Nanobody design against a Streptomyces ABM domain-containing protein

Target sequence: MIARSWKVWTTVELAEQVAPYLERTGVGRARDTAGNQGAILMRRPAADGTVEFWLLTFWESEEAIRAFAGDDVGRAVLYPEDEAHFTRAAAEVDHFAVVTEG

Starting nanobody: QVQLVESGGGSVQAGGSLRLSCAASGSLSRISVLGWFRQAPGKEREGVAALFTRSGNTYYANSVKGRFTVSLDNAKNTVYLQMNSLKPEDTALYYCAAREEFDRNWENPEIYDYWGQGTQVTVSA

The target site spans loop residues including Asp72, Arg75, Leu78 and Pro80, a helical turn around Glu83, a strand from Thr87 to Ala89, and the loop through Glu92. Numbering is sequential along each chain, with no antibody scheme. All structures and binding effects here are computed predictions rather than laboratory measurements. Each candidate makes swaps in the incumbent, the best nanobody so far.

1. Problem: CDR3's Phe102 packs against the target's Glu83, Thr87 and Arg88, and pairs backbones with its Ala89. What does Phe102Gln do? Solution: Predicted binding is much weaker, and the complex cannot be modelled reliably. Polar glutamine probably cannot replace the ring's hydrophobic packing.

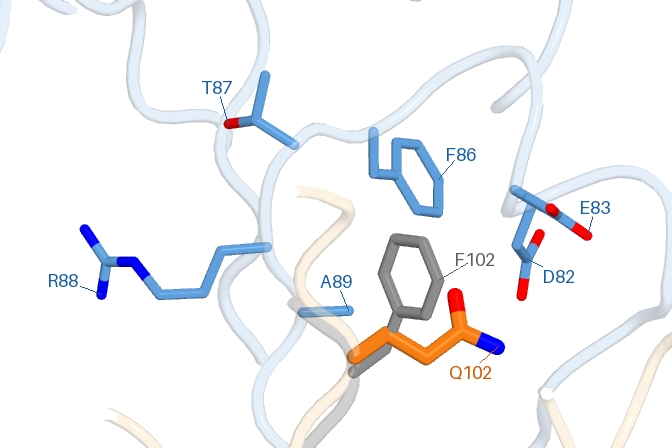
Phe102Gln overlaid on the incumbent's pose near target Glu83 and Phe86 to Ala89, with the old side chain gray, the new orange and target residues blue. Dashes in these pictures mark polar contacts in a single prediction; some don't hold up in repeat predictions, and the text doesn't count them.

2. Problem: CDR2's Tyr59 packs against and hydrogen-bonds to the target's Glu83. How does Tyr59Asn fare? Solution: The swap is predicted to be neutral and is not kept. Asn59 makes no lasting contact, the binder's Asn57 loses its bond to Glu83, and its Phe102 leaves target Arg88. These contacts seem dispensable.

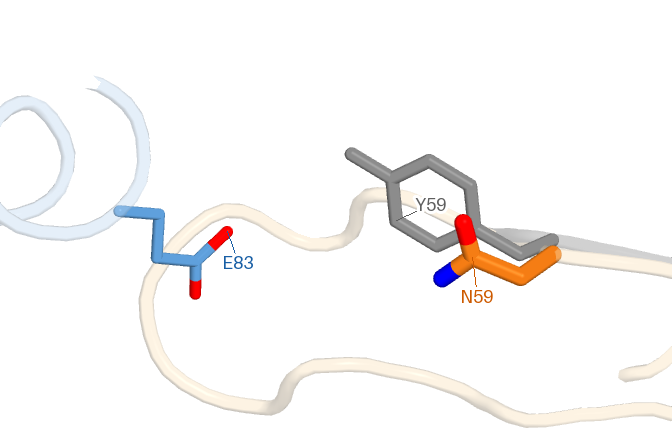
Tyr59Asn beside target Glu83.

3. Problem: CDR2's Phe52 also rests against target Glu83. What follows from Phe52Ala? Solution: The modelled interaction gets weaker and the binding position becomes uncertain. A methyl group likely leaves a gap where the ring sat.

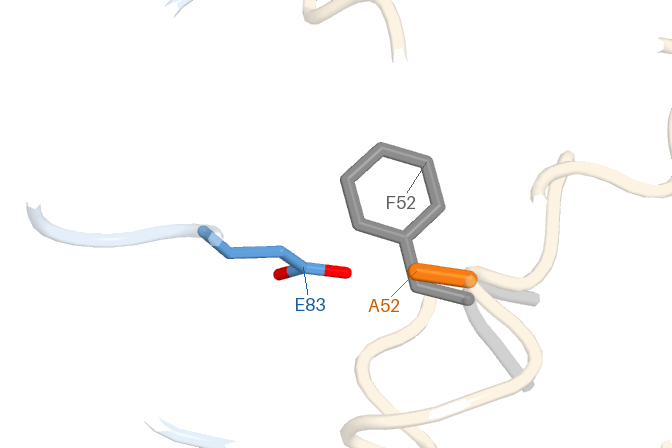
Phe52Ala beside target Glu83.

4. Problem: CDR3's Glu100 lies near the target's similarly charged Glu92. What does Glu100Lys change? Solution: Predicted binding is about the same, so the incumbent stays. Lys100 only grazes target Ala91 and Glu92, forming no salt bridge, which may explain why reversing the charge gains nothing.

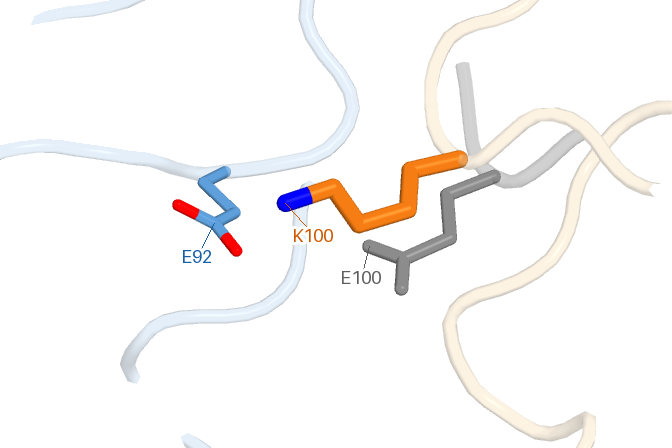
Glu100Lys near target Glu92.

5. Problem: In CDR3, Arg99 brushes target Arg88, while Glu101 packs against target Ala90 and Ala91. How does Arg99Asp+Glu101Phe compare? Solution: The pair is predicted to impair binding. No dependable arrangement emerges, and neither swap can be blamed separately.

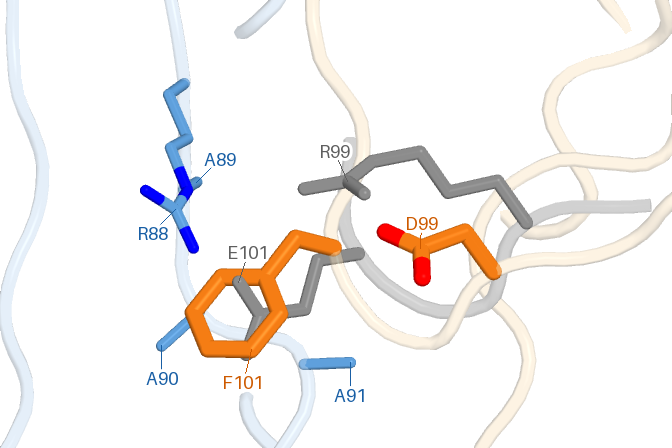
Arg99Asp+Glu101Phe with target Arg88 to Ala91.

6. Problem: CDR1's Ser29 skims target Arg75, and CDR2's Phe52 packs against target Glu83. What about Ser29Gln+Phe52Asn? Solution: Predicted binding is weaker, with the docking left unclear. Losing the ring is a plausible cause, given Phe52Ala, but Gln29 may contribute.

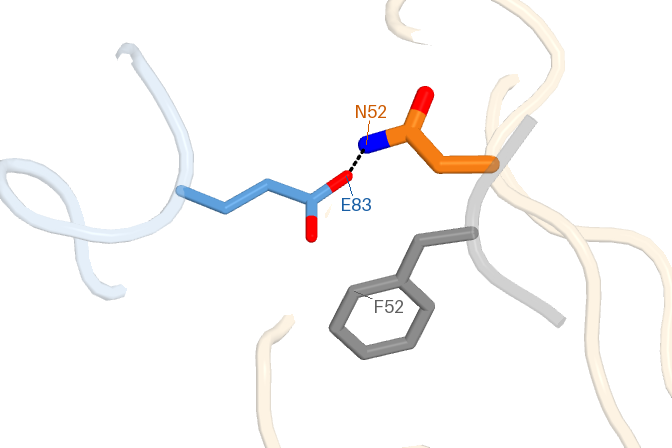
Phe52Asn beside target Glu83.

7. Problem: CDR3's Arg104 packs against target Thr87, and their backbones share a hydrogen bond. What is the effect of Arg104Gly? Solution: It is predicted to be deleterious, and the model settles on no clear placement. Glycine can still make backbone bonds, but its flexibility and missing side chain may loosen this pairing.

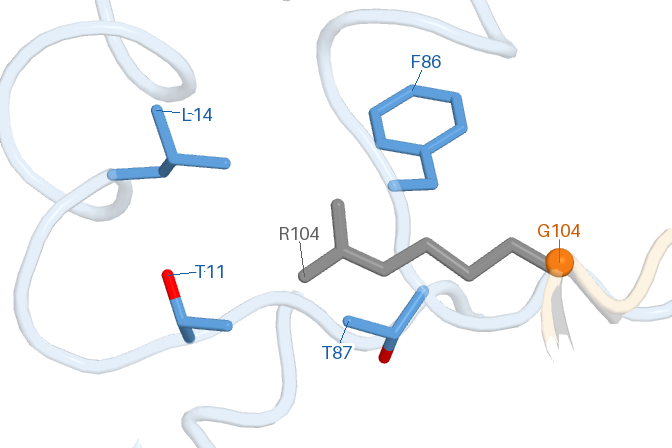
Arg104Gly overlaid on the incumbent's pose near target Thr11, Leu14, Phe86 and Thr87.

8. Problem: With the same Thr87 contacts in play, how does Arg104Ser fare? Solution: The modelled interaction is essentially unchanged, and the incumbent stays. Ser104 preserves both the backbone bond and the packing, suggesting that arginine's length and charge are unnecessary.

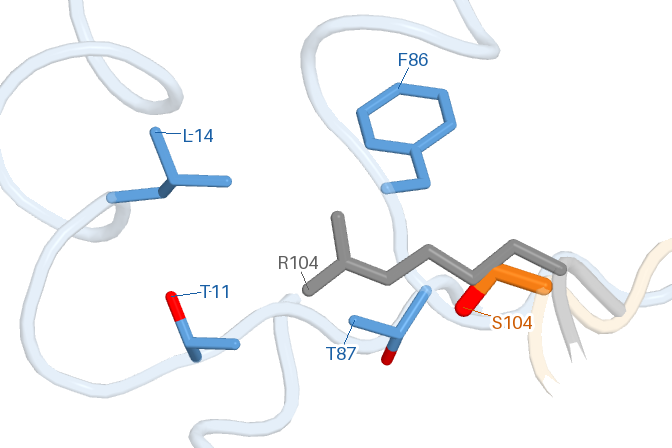
Arg104Ser near target Thr11, Leu14, Phe86 and Thr87.

9. Problem: What happens when Arg104Tyr replaces that same partner of target Thr87? Solution: Predicted binding is far weaker, with no trustworthy model of the complex. A broad, rigid ring may crowd a spot that accommodates small serine or flexible arginine.

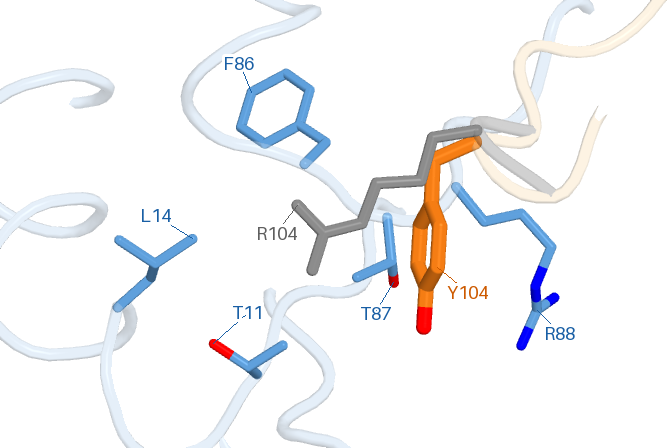
Arg104Tyr overlaid on the incumbent's pose near target Thr11, Leu14 and Phe86 to Arg88.

10. Problem: CDR2's Arg54 packs against target Leu78 and lies close to target Arg75. What does Arg54Ala do? Solution: The modelled interaction gets stronger, and this candidate becomes the incumbent. Ala54 only lightly touches target Leu78, Tyr79 and Pro80, so the gain probably comes from ending the repulsion between two arginines.

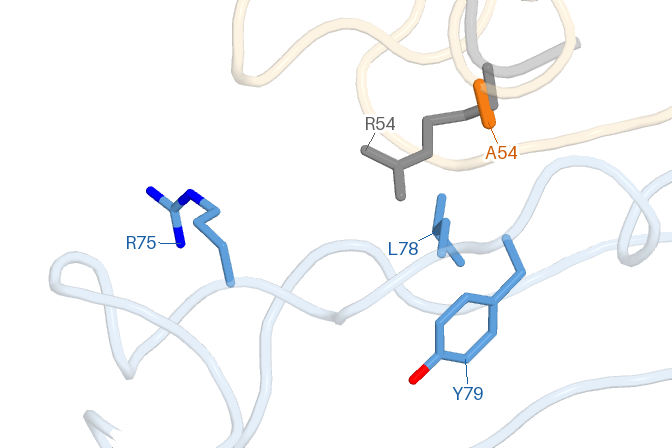
Arg54Ala near target Arg75, Leu78 and Tyr79.

11. Problem: The binder's Phe102 now packs against target Glu83 and Phe86 to Arg88, still pairing with Ala89, while its Asp103 grazes target Thr87 and Arg88. How does Phe102Leu+Asp103Tyr fare? Solution: The pair is predicted to improve binding, and both swaps carry forward. Leu102 keeps the backbone bond and packs against target Asp82, Glu83, Phe86 and Ala89. Tyr103 lies against target Arg88, which gains a salt bridge from the binder's Glu101. The binder loses Asn57's packing on Glu83 and Arg104's bond to the Phe86 backbone. Better packing along the strand may outweigh those losses, though this candidate cannot divide the credit.

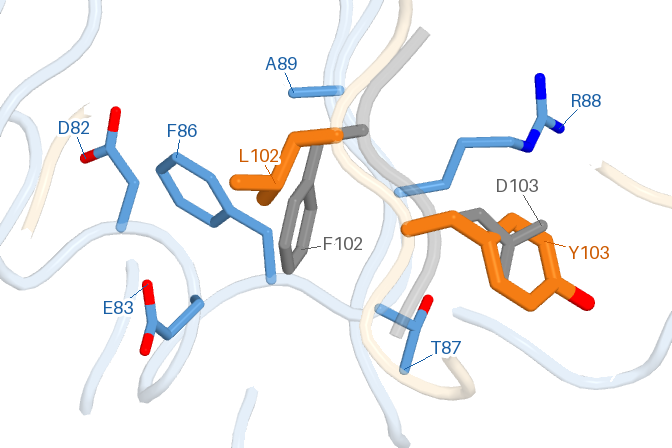
Phe102Leu+Asp103Tyr with target Asp82, Glu83 and Phe86 to Ala89.

12. Problem: CDR3's Arg99 makes only glancing contact with target Arg88. What follows from Arg99Leu? Solution: Predicted binding is much stronger, giving a new incumbent. Leu99 has no persistent target contact, but the binder's Tyr103 gains a hydrogen bond to Arg88, while its Arg104 loses one to the target's Ala84 backbone. Leucine may relieve charge repulsion or settle CDR3; the contacts alone hardly explain so large a gain. Asp99 also removed the positive charge, but its accompanying swap obscures the comparison.

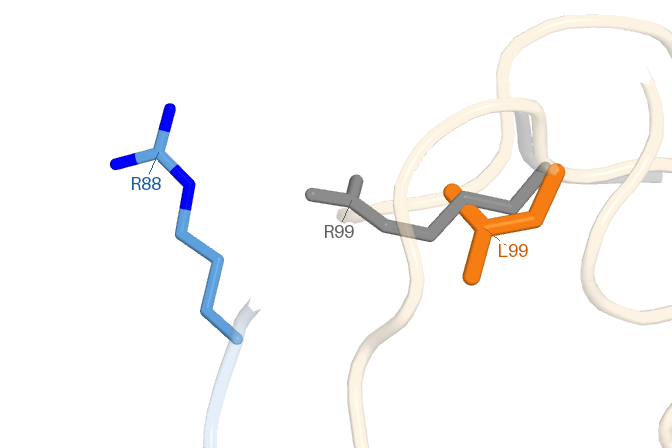
Arg99Leu near target Arg88.

13. Problem: CDR2's Ala54 now packs against target Leu78. How does Ala54Ile compare? Solution: It is predicted to be neutral, so alanine stays. Ile54 extends the packing to target Tyr79 and Pro80, and the binder's Tyr59 packs against Glu83. Shedding arginine's charge apparently matters more here than adding hydrophobic surface.

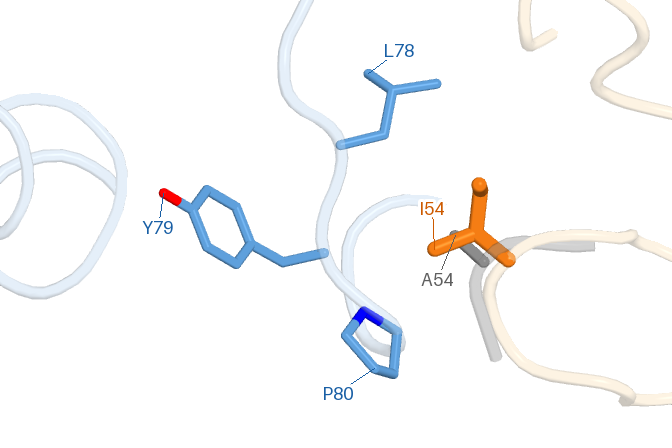
Ala54Ile with target Leu78, Tyr79 and Pro80.

14. Problem: CDR1's Ser32 hydrogen-bonds to target Arg75. What does Ser32Asn change? Solution: The modelled interaction gets far weaker. Asn32 packs against target Leu78 instead, the binder's Ala54 loses that contact, and its Glu100 backbone loses a bond to Arg75. Renewed contacts from the binder's Asn57 and Arg104 do not compensate. The larger side chain probably disrupts the bonding around Arg75.

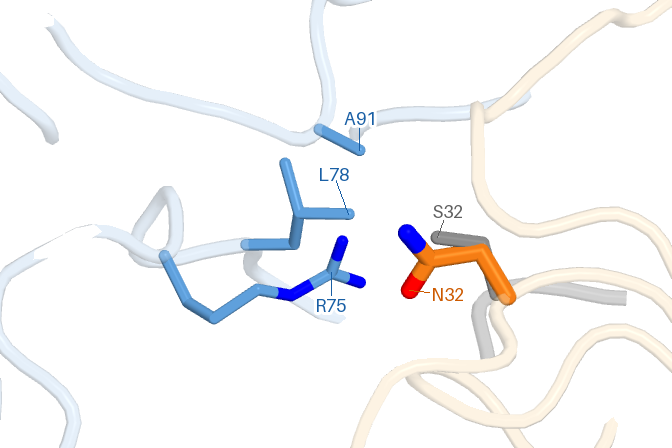
Ser32Asn near target Arg75, Leu78 and Ala91.

15. Problem: CDR3's Tyr103 packs against and hydrogen-bonds to target Arg88. What is the effect of Tyr103Asp? Solution: This reversion is predicted to impair binding. Asp103 merely brushes target Thr87 and Arg88, and the binder's Glu101 shifts its packing from target Ala91 toward Arg88 and Ala89. Tyrosine therefore contributes in its own right, probably because its reach and flat face suit arginine better than a short acid does.

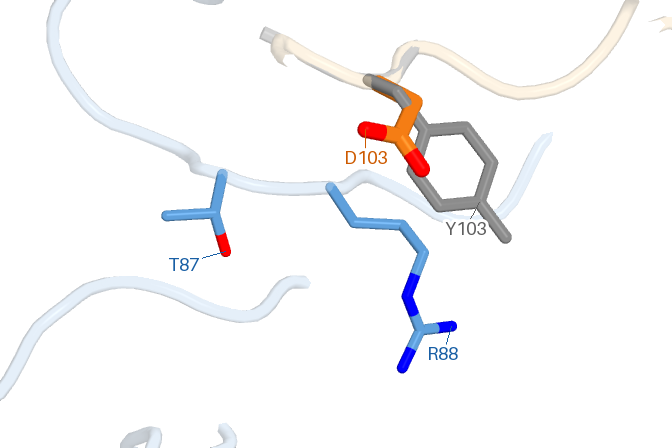
Tyr103Asp beside target Thr87 and Arg88.

16. Problem: CDR1's Arg30 forms salt bridges with target Asp72 and Glu92, packs against target Arg75 and bonds to it through the backbone. CDR2's Phe52 rests on target Glu83. How does Arg30Tyr+Phe52Asn fare? Solution: Predicted binding is much weaker, and the nanobody's placement is unresolved. Removing both a charge and a packing ring may cost two anchors, but their shares are unknown.

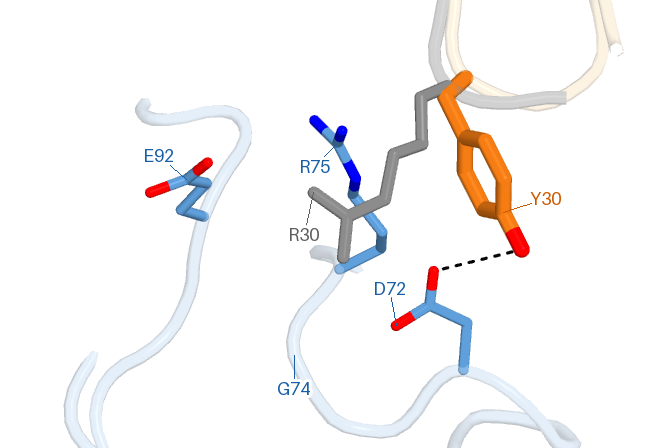
Arg30Tyr near target Asp72, Gly74, Arg75 and Glu92.

17. Problem: Given those same Arg30 contacts, what does Arg30Ser do alone? Solution: It is predicted to be deleterious. Ser30 just grazes target Arg75, the salt bridges vanish, and the binder's Ser32 and Glu100 lose their bonds to Arg75. Arginine likely both joins the two acids and holds neighboring contacts in place.

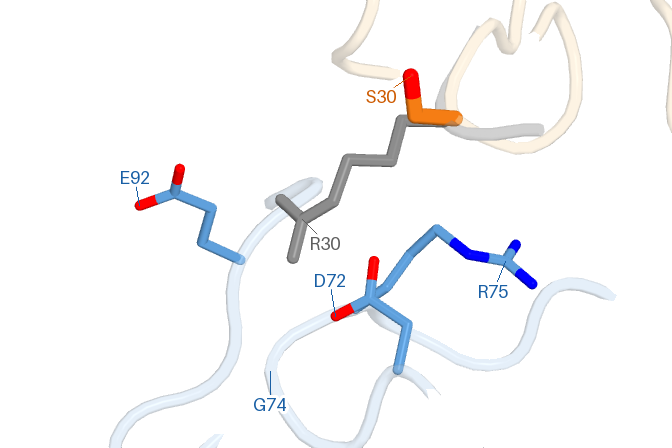
Arg30Ser near target Asp72, Gly74, Arg75 and Glu92.

The best design is candidate 12, carrying Arg54Ala+Arg99Leu+Phe102Leu+Asp103Tyr. Its predicted binding is much stronger than the starting nanobody's, and its interface is modelled with confidence.

Final nanobody: QVQLVESGGGSVQAGGSLRLSCAASGSLSRISVLGWFRQAPGKEREGVAALFTASGNTYYANSVKGRFTVSLDNAKNTVYLQMNSLKPEDTALYYCAALEELYRNWENPEIYDYWGQGTQVTVSA

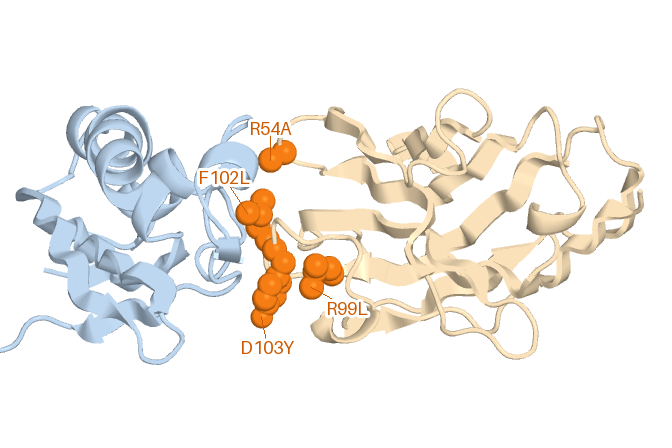
The final complex, with the target pale blue, the binder pale orange and side chains differing from the start as orange spheres.

For this target, the predictions favor a CDR1 with arginine at 30 to bridge target Asp72 and Glu92, and a small serine at 32 to bond with target Arg75. In CDR2, they favor phenylalanine at 52 against target Glu83 and an uncharged residue at 54, while Tyr59 is replaceable. Along the target's strand, they favor a CDR3 with a hydrophobic residue at 102, tyrosine at 103 against target Arg88, and preserved backbone bonds to target Thr87 and Ala89. Leucine at 99 is strongly favored, apparently indirectly, and Glu101 supplies a salt bridge to Arg88.

The predictions argue against arginine at binder positions 54 and 99, near the target's own arginines, and against asparagine at 32, serine at 30, alanine at 52, glutamine at 102, and glycine or tyrosine at 104.